Mutating a minibinder against an acetyltransferase

The surface of the acetyltransferase covered by this 76-residue minibinder was made of loops and short strands, with aromatic and aliphatic side chains lying among polar groups. All structures and binding effects described here were predicted by computer, and none was measured in the laboratory.

Target sequence: MDATVGLFPPFTSDFGRSIRFGRNVFINSGCRFQDQGGLTIGDGALIGHNTVIATLNHAMDPARRADLEPAPVVIGKDVWIGSNSTVTPGVTIGDGAVIGAGSVVTRDIPAGTAAVGSPARVVREVLPG

Starting binder: MPTLEELREYVFKKAPQGLSFEELQELIEQSLEAAEAEQRPRLTKMARMLRRLINSADDKAEDRQMITDQLVDMFN

Here is the predicted structure of the unmutated complex.
């Protein structure tokens, strides 16, 4: 883990070795990342308290529902995920996006946008600053 | 000059009601002024992102509440 990563305990991951951190990442306390399916967190990302990230799906075939399929999550550069949010398997959050606190992100979020809610919906573009 | 802890208490008391954009901008500025050296890089980045949100917003209640909720993260 890069020395520029600020990780505040308590923090839980399933295996801890499938997370790729960029530089200057900050992860607040209480986060739980399921990393078996792959998790990338880009440079400068800010992740608020008690955020859950999932990266495994059950198979779609009901006869095989016990099978787990990897669905990697990608958090872009300079993304801010507000506290108490959930990111579901297979989601990409584009660079510079902001996820409002308490959101459940079930679909990709375009770069440079703000999204909020459960399920999260884009509410606006975030102008470059 | 309020301390970060005093600002935190004020924000937490007011957050359920939402804060005006004017209040949000004042709180951001006060937080940066009150920041200790080890907190300053994180708070500076959060402040920059909050200002972008404010400048992009349409001043609707939903926008104010979303930005208020994100501001609370600066103090957690």
């Amino acid at each position: 883990m890069d020395a520029t990563v600020g990780l505040f305990p308590p923090f839980t991951s399933d295996f801890g070795r499938s997370i790729r951190f960029g530089r200057n990442v900050f992860i607040n306390s209480g986060c739980r990342f399921q990393d078996q399916g792959g998790l990338t967190i880009g440079d400068g990302a800010l992740i608020g308290h008690n955020t859950v990230i999932a990266t495994l799906n059950h198979a779609m075939d009901p006869a095989r529902r016990a099978d787990l399929e990897p669905a990697p999550v990608v958090i872009g550069k300079d993304v801010w995920i507000g506290s108490n949010s959930t990111v579901t398997p297979g989601v990409t959050i584009g660079d510079g996006a902001v996820i409002g606190a308490g959101s459940v992100v079930t679909r990709d979020i375009p770069a440079g946008t703000a999204a909020v809610g459960s399920p999260a919906r884009v509410v606006r573009e975030v102008l470059p600053g | 000059m309020p301390t970060l802890e005093e600002l935190r208490e004020y924000v937490f008391k007011k957050a359920p009601q939402g804060l005006s954009f004017e209040e949000l901008q004042e709180l951001i500025e006060q937080s940066l002024e009150a920041a200790e050296a080890e907190q300053r890089p994180r708070l500076t980045k959060m402040a920059r992102m909050l200002r972008r949100l404010i400048n992009s917003a349409d001043d609707k209640a939903e926008d104010r509440q979303m930005i208020t909720d994100q501001l609370v993260d600066m103090f957690n």

The binder met this surface mainly through helices 3 and 4. Each design was made from the template, meaning the best binder up to that point.

The first design changed methionine 46 to isoleucine and leucine 53 to phenylalanine, and was predicted to be strongly deleterious. These helix 3 residues had rested on the target's Trp80 and Val98, respectively, but the mutant could not be placed reliably on the target. Branching at 46 or bulk at 53 may have spoiled the fit.

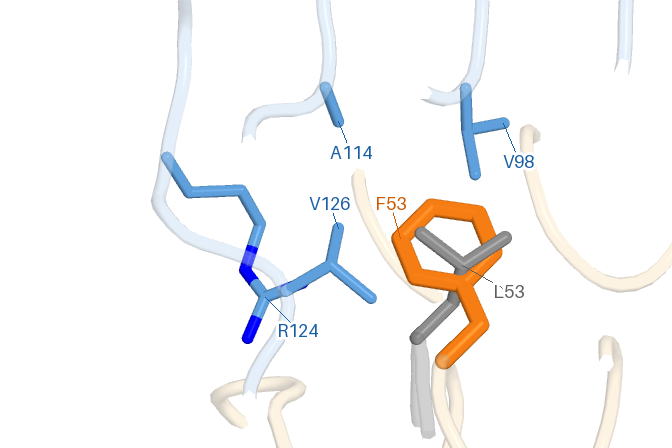
Leucine 53 (gray) to phenylalanine (orange), with target Val98, Ala114, Arg124 and Val126 in blue. In every panel, a dashed line is a polar contact in that particular model; the description keeps to bonds found in a majority of the models.

Mutating lysine 13 to glutamate was predicted to be neutral. Neither side chain held a lasting contact with the target from helix 1, and the starting binder remained the template.

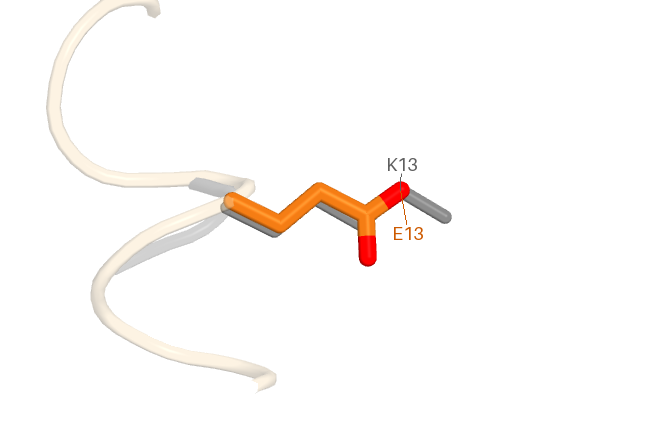
Lysine 13 to glutamate, with no target residue nearby.

Methionine 66 to phenylalanine, in helix 4, was predicted to be beneficial and was carried forward. Methionine had packed against target Ala114, whereas the ring also reached Val98, Gly100, Val116 and Val123. A broad, rigid side chain probably covered this nonpolar patch more completely. Elsewhere, binder Met74 gained contact with target Trp80.

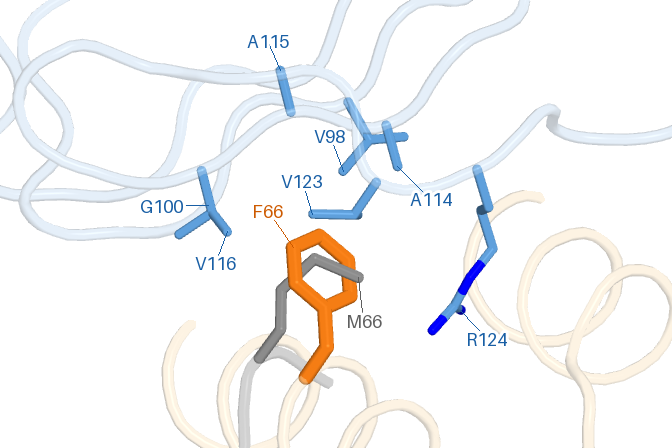
Methionine 66 to phenylalanine, with target Val98, Gly100, Ala114, Val116 and Val123.

Combining serine 56 to methionine with asparagine 76 to glutamine was predicted to be deleterious. In helix 3, Ser56 had hydrogen-bonded to the backbone of target Leu127, a bond that methionine, lacking a hydroxyl, did not make. The terminal residue 76 kept its backbone bond to target His49, so position 56 seemed the likelier cause, though it was not tested alone.

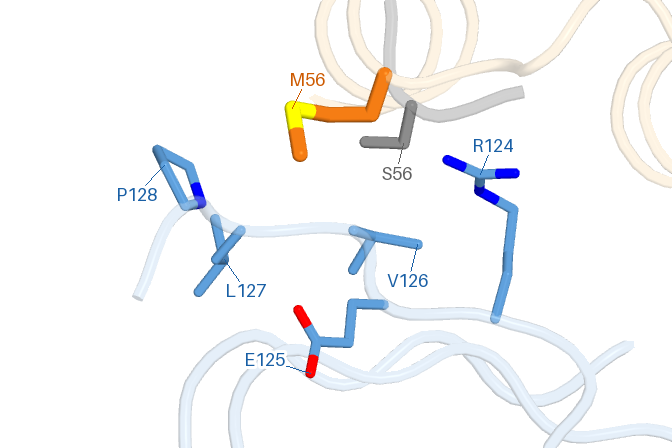
Serine 56 to methionine, beside target Arg124 through Pro128.

For aspartate 73 to alanine, the predicted effect was strongly deleterious. From helix 4, the aspartate had hydrogen-bonded to target Trp80 and to both the side chain and backbone of Ser83. Alanine only grazed the target, and its inability to accept these bonds probably explained the loss.

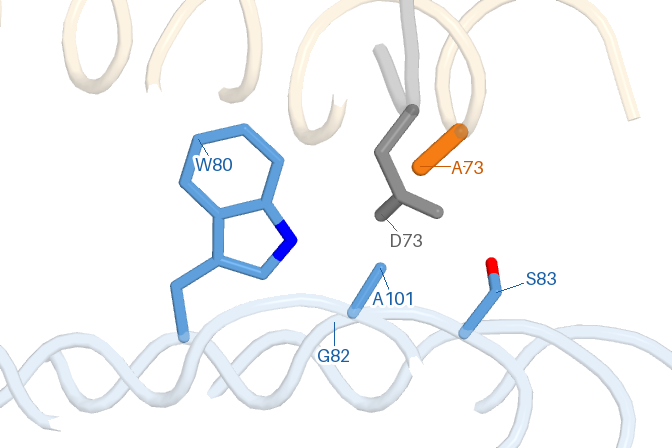
Aspartate 73 to alanine, with target Trp80, Gly82 and Ser83.

The next design paired serine 31 to alanine with glutamine 70 to methionine. It was predicted to be beneficial and became the template. Position 31, in helix 2, had no stable target contact in either form. In helix 4, Met70 gave up glutamine's hydrogen bond to the backbone of target Ile99, kept the packing on Trp80 and Val98, and added Gly100. A nonpolar chain may have suited these neighbors better, although neither mutation was isolated.

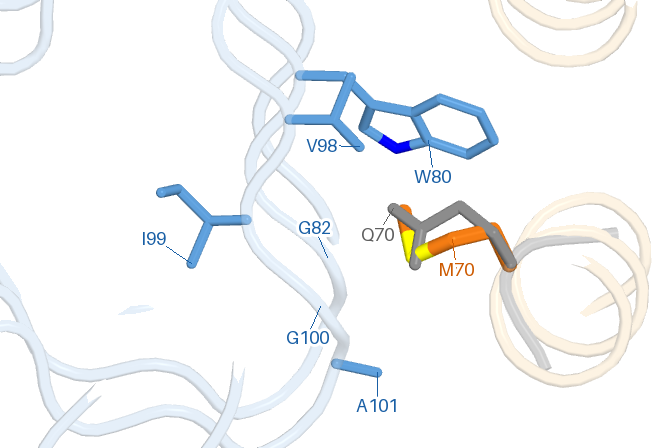
Glutamine 70 to methionine, with target Trp80, Val98, Ile99 and Gly100.

Together, methionine 1 to proline and arginine 40 to serine were predicted to be beneficial, and both were kept. Neither loop position engaged the target steadily before or after, so their own contacts offered no explanation. The effect may have been indirect, since in helix 3 binder Arg42 gained packing on target Leu46, and binder Lys45 formed a salt bridge with target Asp78.

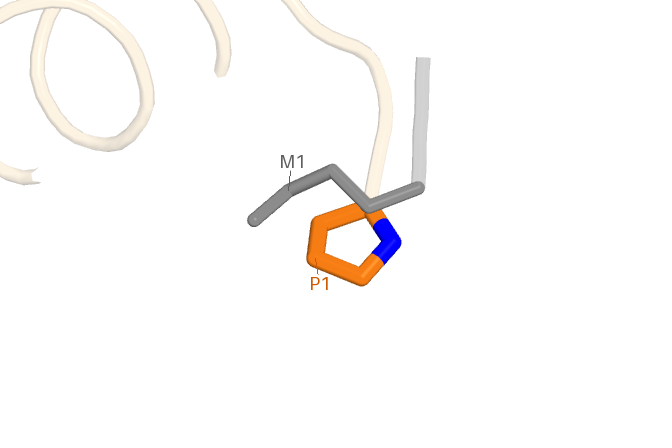
Methionine 1 to proline, with the old binder overlaid on the new pose and no target residue nearby.

Changing aspartate 73 to serine was predicted to be strongly deleterious. Serine preserved the hydrogen bonds to target Ser83, but lost the bond to Trp80 and the packing on Gly82 and Ser83. A small hydroxyl apparently could not replace a carboxylate that spanned these partners.

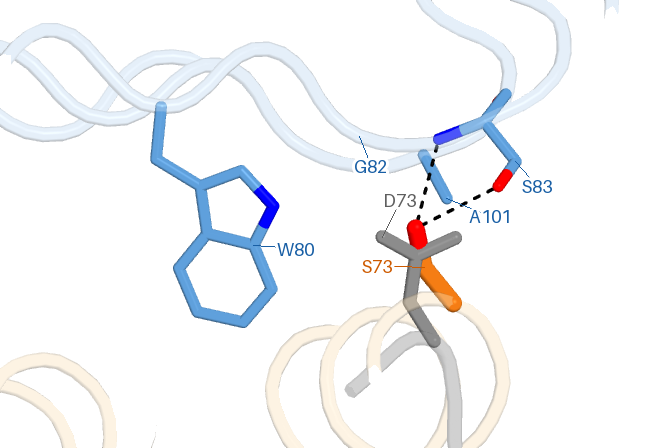
Aspartate 73 to serine, with target Trp80, Gly82 and Ser83.

A design carrying arginine 51 to asparagine and alanine 57 to arginine was predicted to be deleterious. Both positions, in helix 3 and the following loop, at most brushed the target before and after. The cost may have arisen elsewhere, as binder Ser56 and Asp73 lost their hydrogen bonds to target Leu127 and Trp80, respectively.

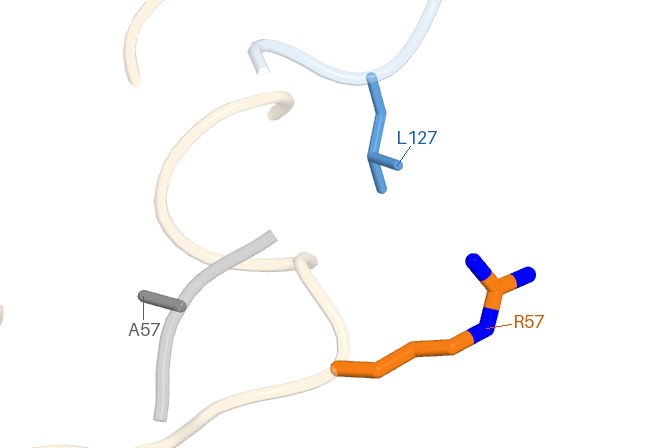
Alanine 57 to arginine near target Leu127, with the old binder overlaid on the new pose.

Arginine 42 to lysine and leucine 50 to serine, both in helix 3, were jointly predicted to be deleterious. Lysine still lay against target Phe26 but no longer against Leu46, and serine scarcely reached target Trp80, on which leucine had packed. Either loss of nonpolar contact could have been responsible.

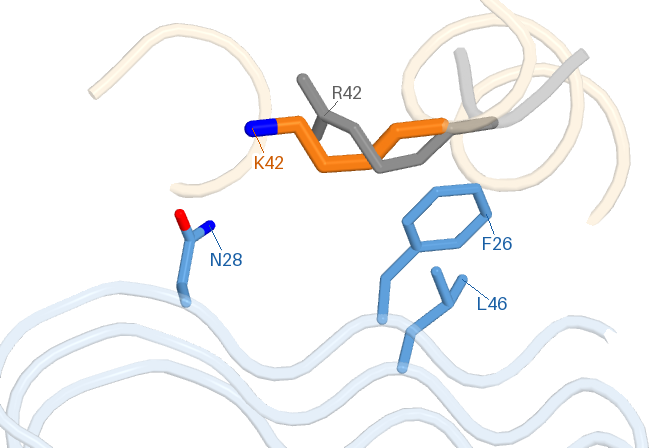
Arginine 42 to lysine, with target Phe26, Asn28 and Leu46.

The mutation of leucine 53 to methionine was predicted to be neutral and was not kept. In this template leucine only skimmed target Ala114 and Val126, while methionine packed against Val98 and Val126. That gain was perhaps offset by the loss of the bond from binder Ser56 to target Leu127.

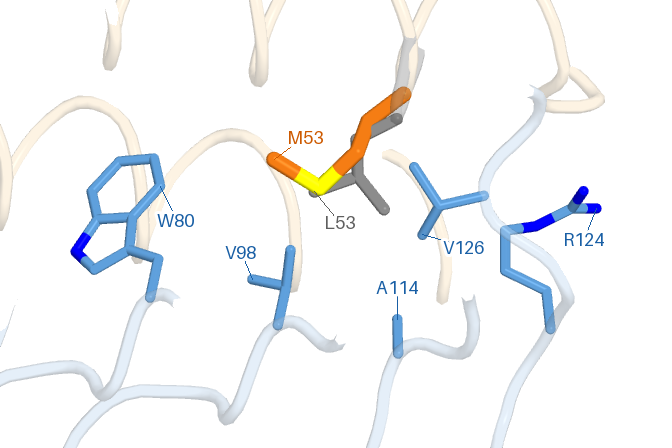
Leucine 53 to methionine, with target Val98, Ala114 and Val126.

At the binder's C terminus, asparagine 76 to threonine was predicted to be neutral, leaving the template unchanged. Packing on target His49 gave way to a hydrogen bond from the binder's backbone to the same histidine, an interaction that needs no particular side chain.

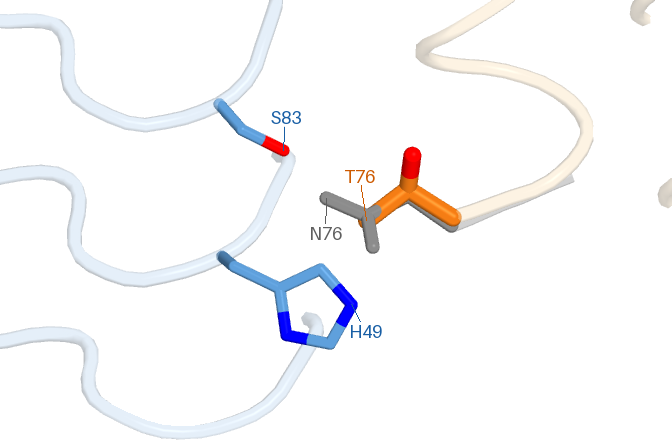
Asparagine 76 to threonine, with target His49 and Ser83.

Aspartate 73 to methionine was predicted to be strongly deleterious. Methionine lay against target Ser83 but made none of aspartate's hydrogen bonds. Taken with alanine and serine, this suggested that the site needed the full polar network, for which bulk was no substitute.

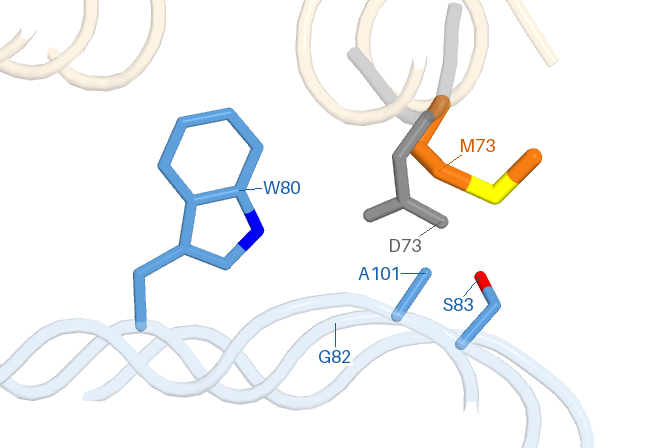
Aspartate 73 to methionine, with target Trp80, Gly82 and Ser83.

In the loop between helices 3 and 4, aspartate 58 to arginine was predicted to be neutral and was not retained. The aspartate's original salt bridge with target Arg124 had already faded to a glancing contact, so little was probably lost when arginine found no regular partner.

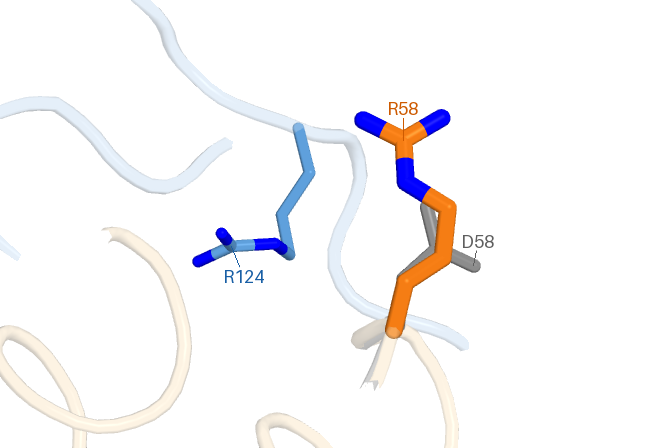
Aspartate 58 to arginine, near target Arg124.

When arginine 51 to isoleucine accompanied aspartate 63 to tyrosine, the result was predicted to be deleterious. Position 51 lost only a faint contact with target Gly129, while position 63, in helix 4, traded its salt bridge with target Arg124 for packing. The lost charge pair was a plausible cause, but both designs that replaced Arg51 fared worse, so that residue may also have mattered.

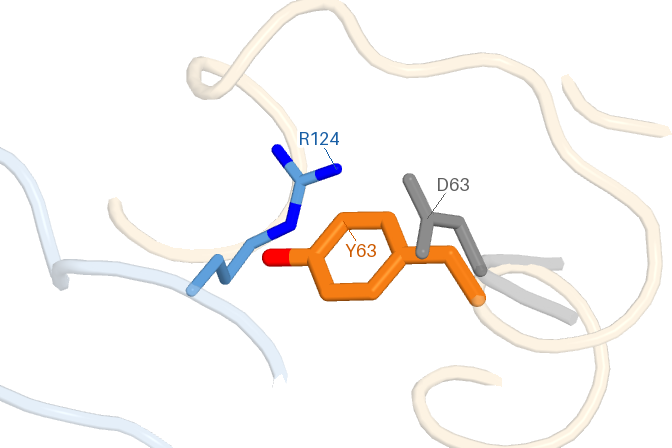
Aspartate 63 to tyrosine, near target Arg124.

Leucine 19 to phenylalanine with arginine 52 to glutamine was predicted to be neutral, and neither was adopted. Loop position 19 stayed out of the interface. In helix 3, glutamine kept arginine's contact with target Gly129 but not Pro128, suggesting that the latter contributed little.

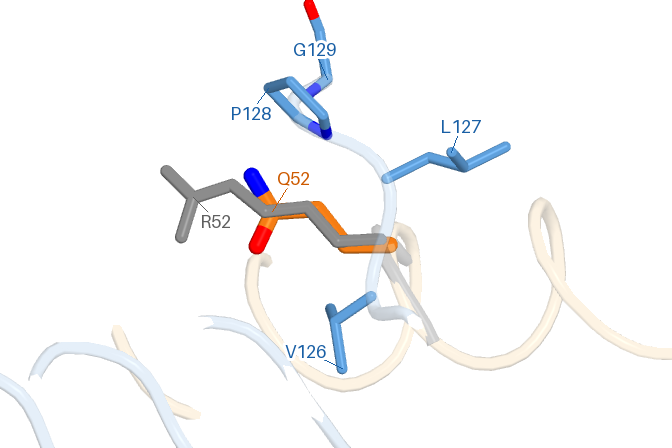
Arginine 52 to glutamine, beside target Val126 through Gly129.

The best design overall was the seventh, which carried methionine 1 to proline, serine 31 to alanine, arginine 40 to serine, methionine 66 to phenylalanine and glutamine 70 to methionine. Relative to the start, this set was predicted to be strongly beneficial, and the interface was modelled with confidence.

Final binder: PPTLEELREYVFKKAPQGLSFEELQELIEQALEAAEAEQSPRLTKMARMLRRLINSADDKAEDRQFITDMLVDMFN

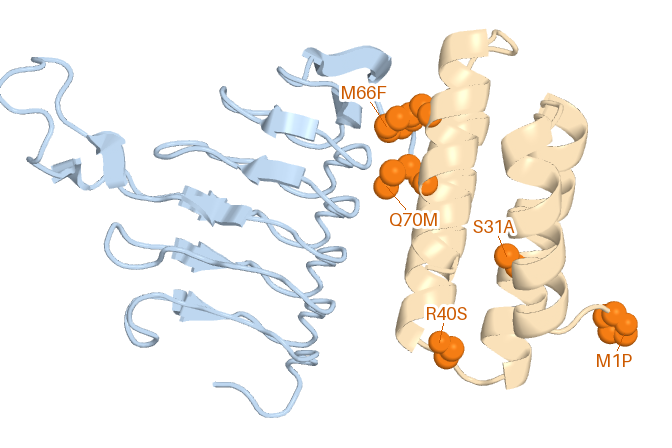
The final complex, with the target pale blue, the binder pale orange and the mutated side chains as orange spheres.

Against this target, the predictions favored a nonpolar core, with binder Met46, Met49, Leu50, Met70 and Met74 around target Trp80, and an aromatic ring at binder position 66 over target Gly100, Ala114 and Val116. The clearest preference was for aspartate at binder position 73, hydrogen-bonded to target Trp80 and Ser83. Around the core, the favored design paired binder Lys45 and Asp63 with the opposite charges of target Asp78 and Arg124, laid binder Arg42 across target Phe26 and Leu46, and bonded binder Ser56 to the backbone of target Leu127.

The predictions argued most firmly against replacing binder Asp73. With less certainty, because the mutations came in pairs, they also disfavored a branched residue at 46 together with an aromatic one at 53, a small polar residue at 50, and removal of the hydroxyl at 56, the arginine at 51 or the negative charge at 63.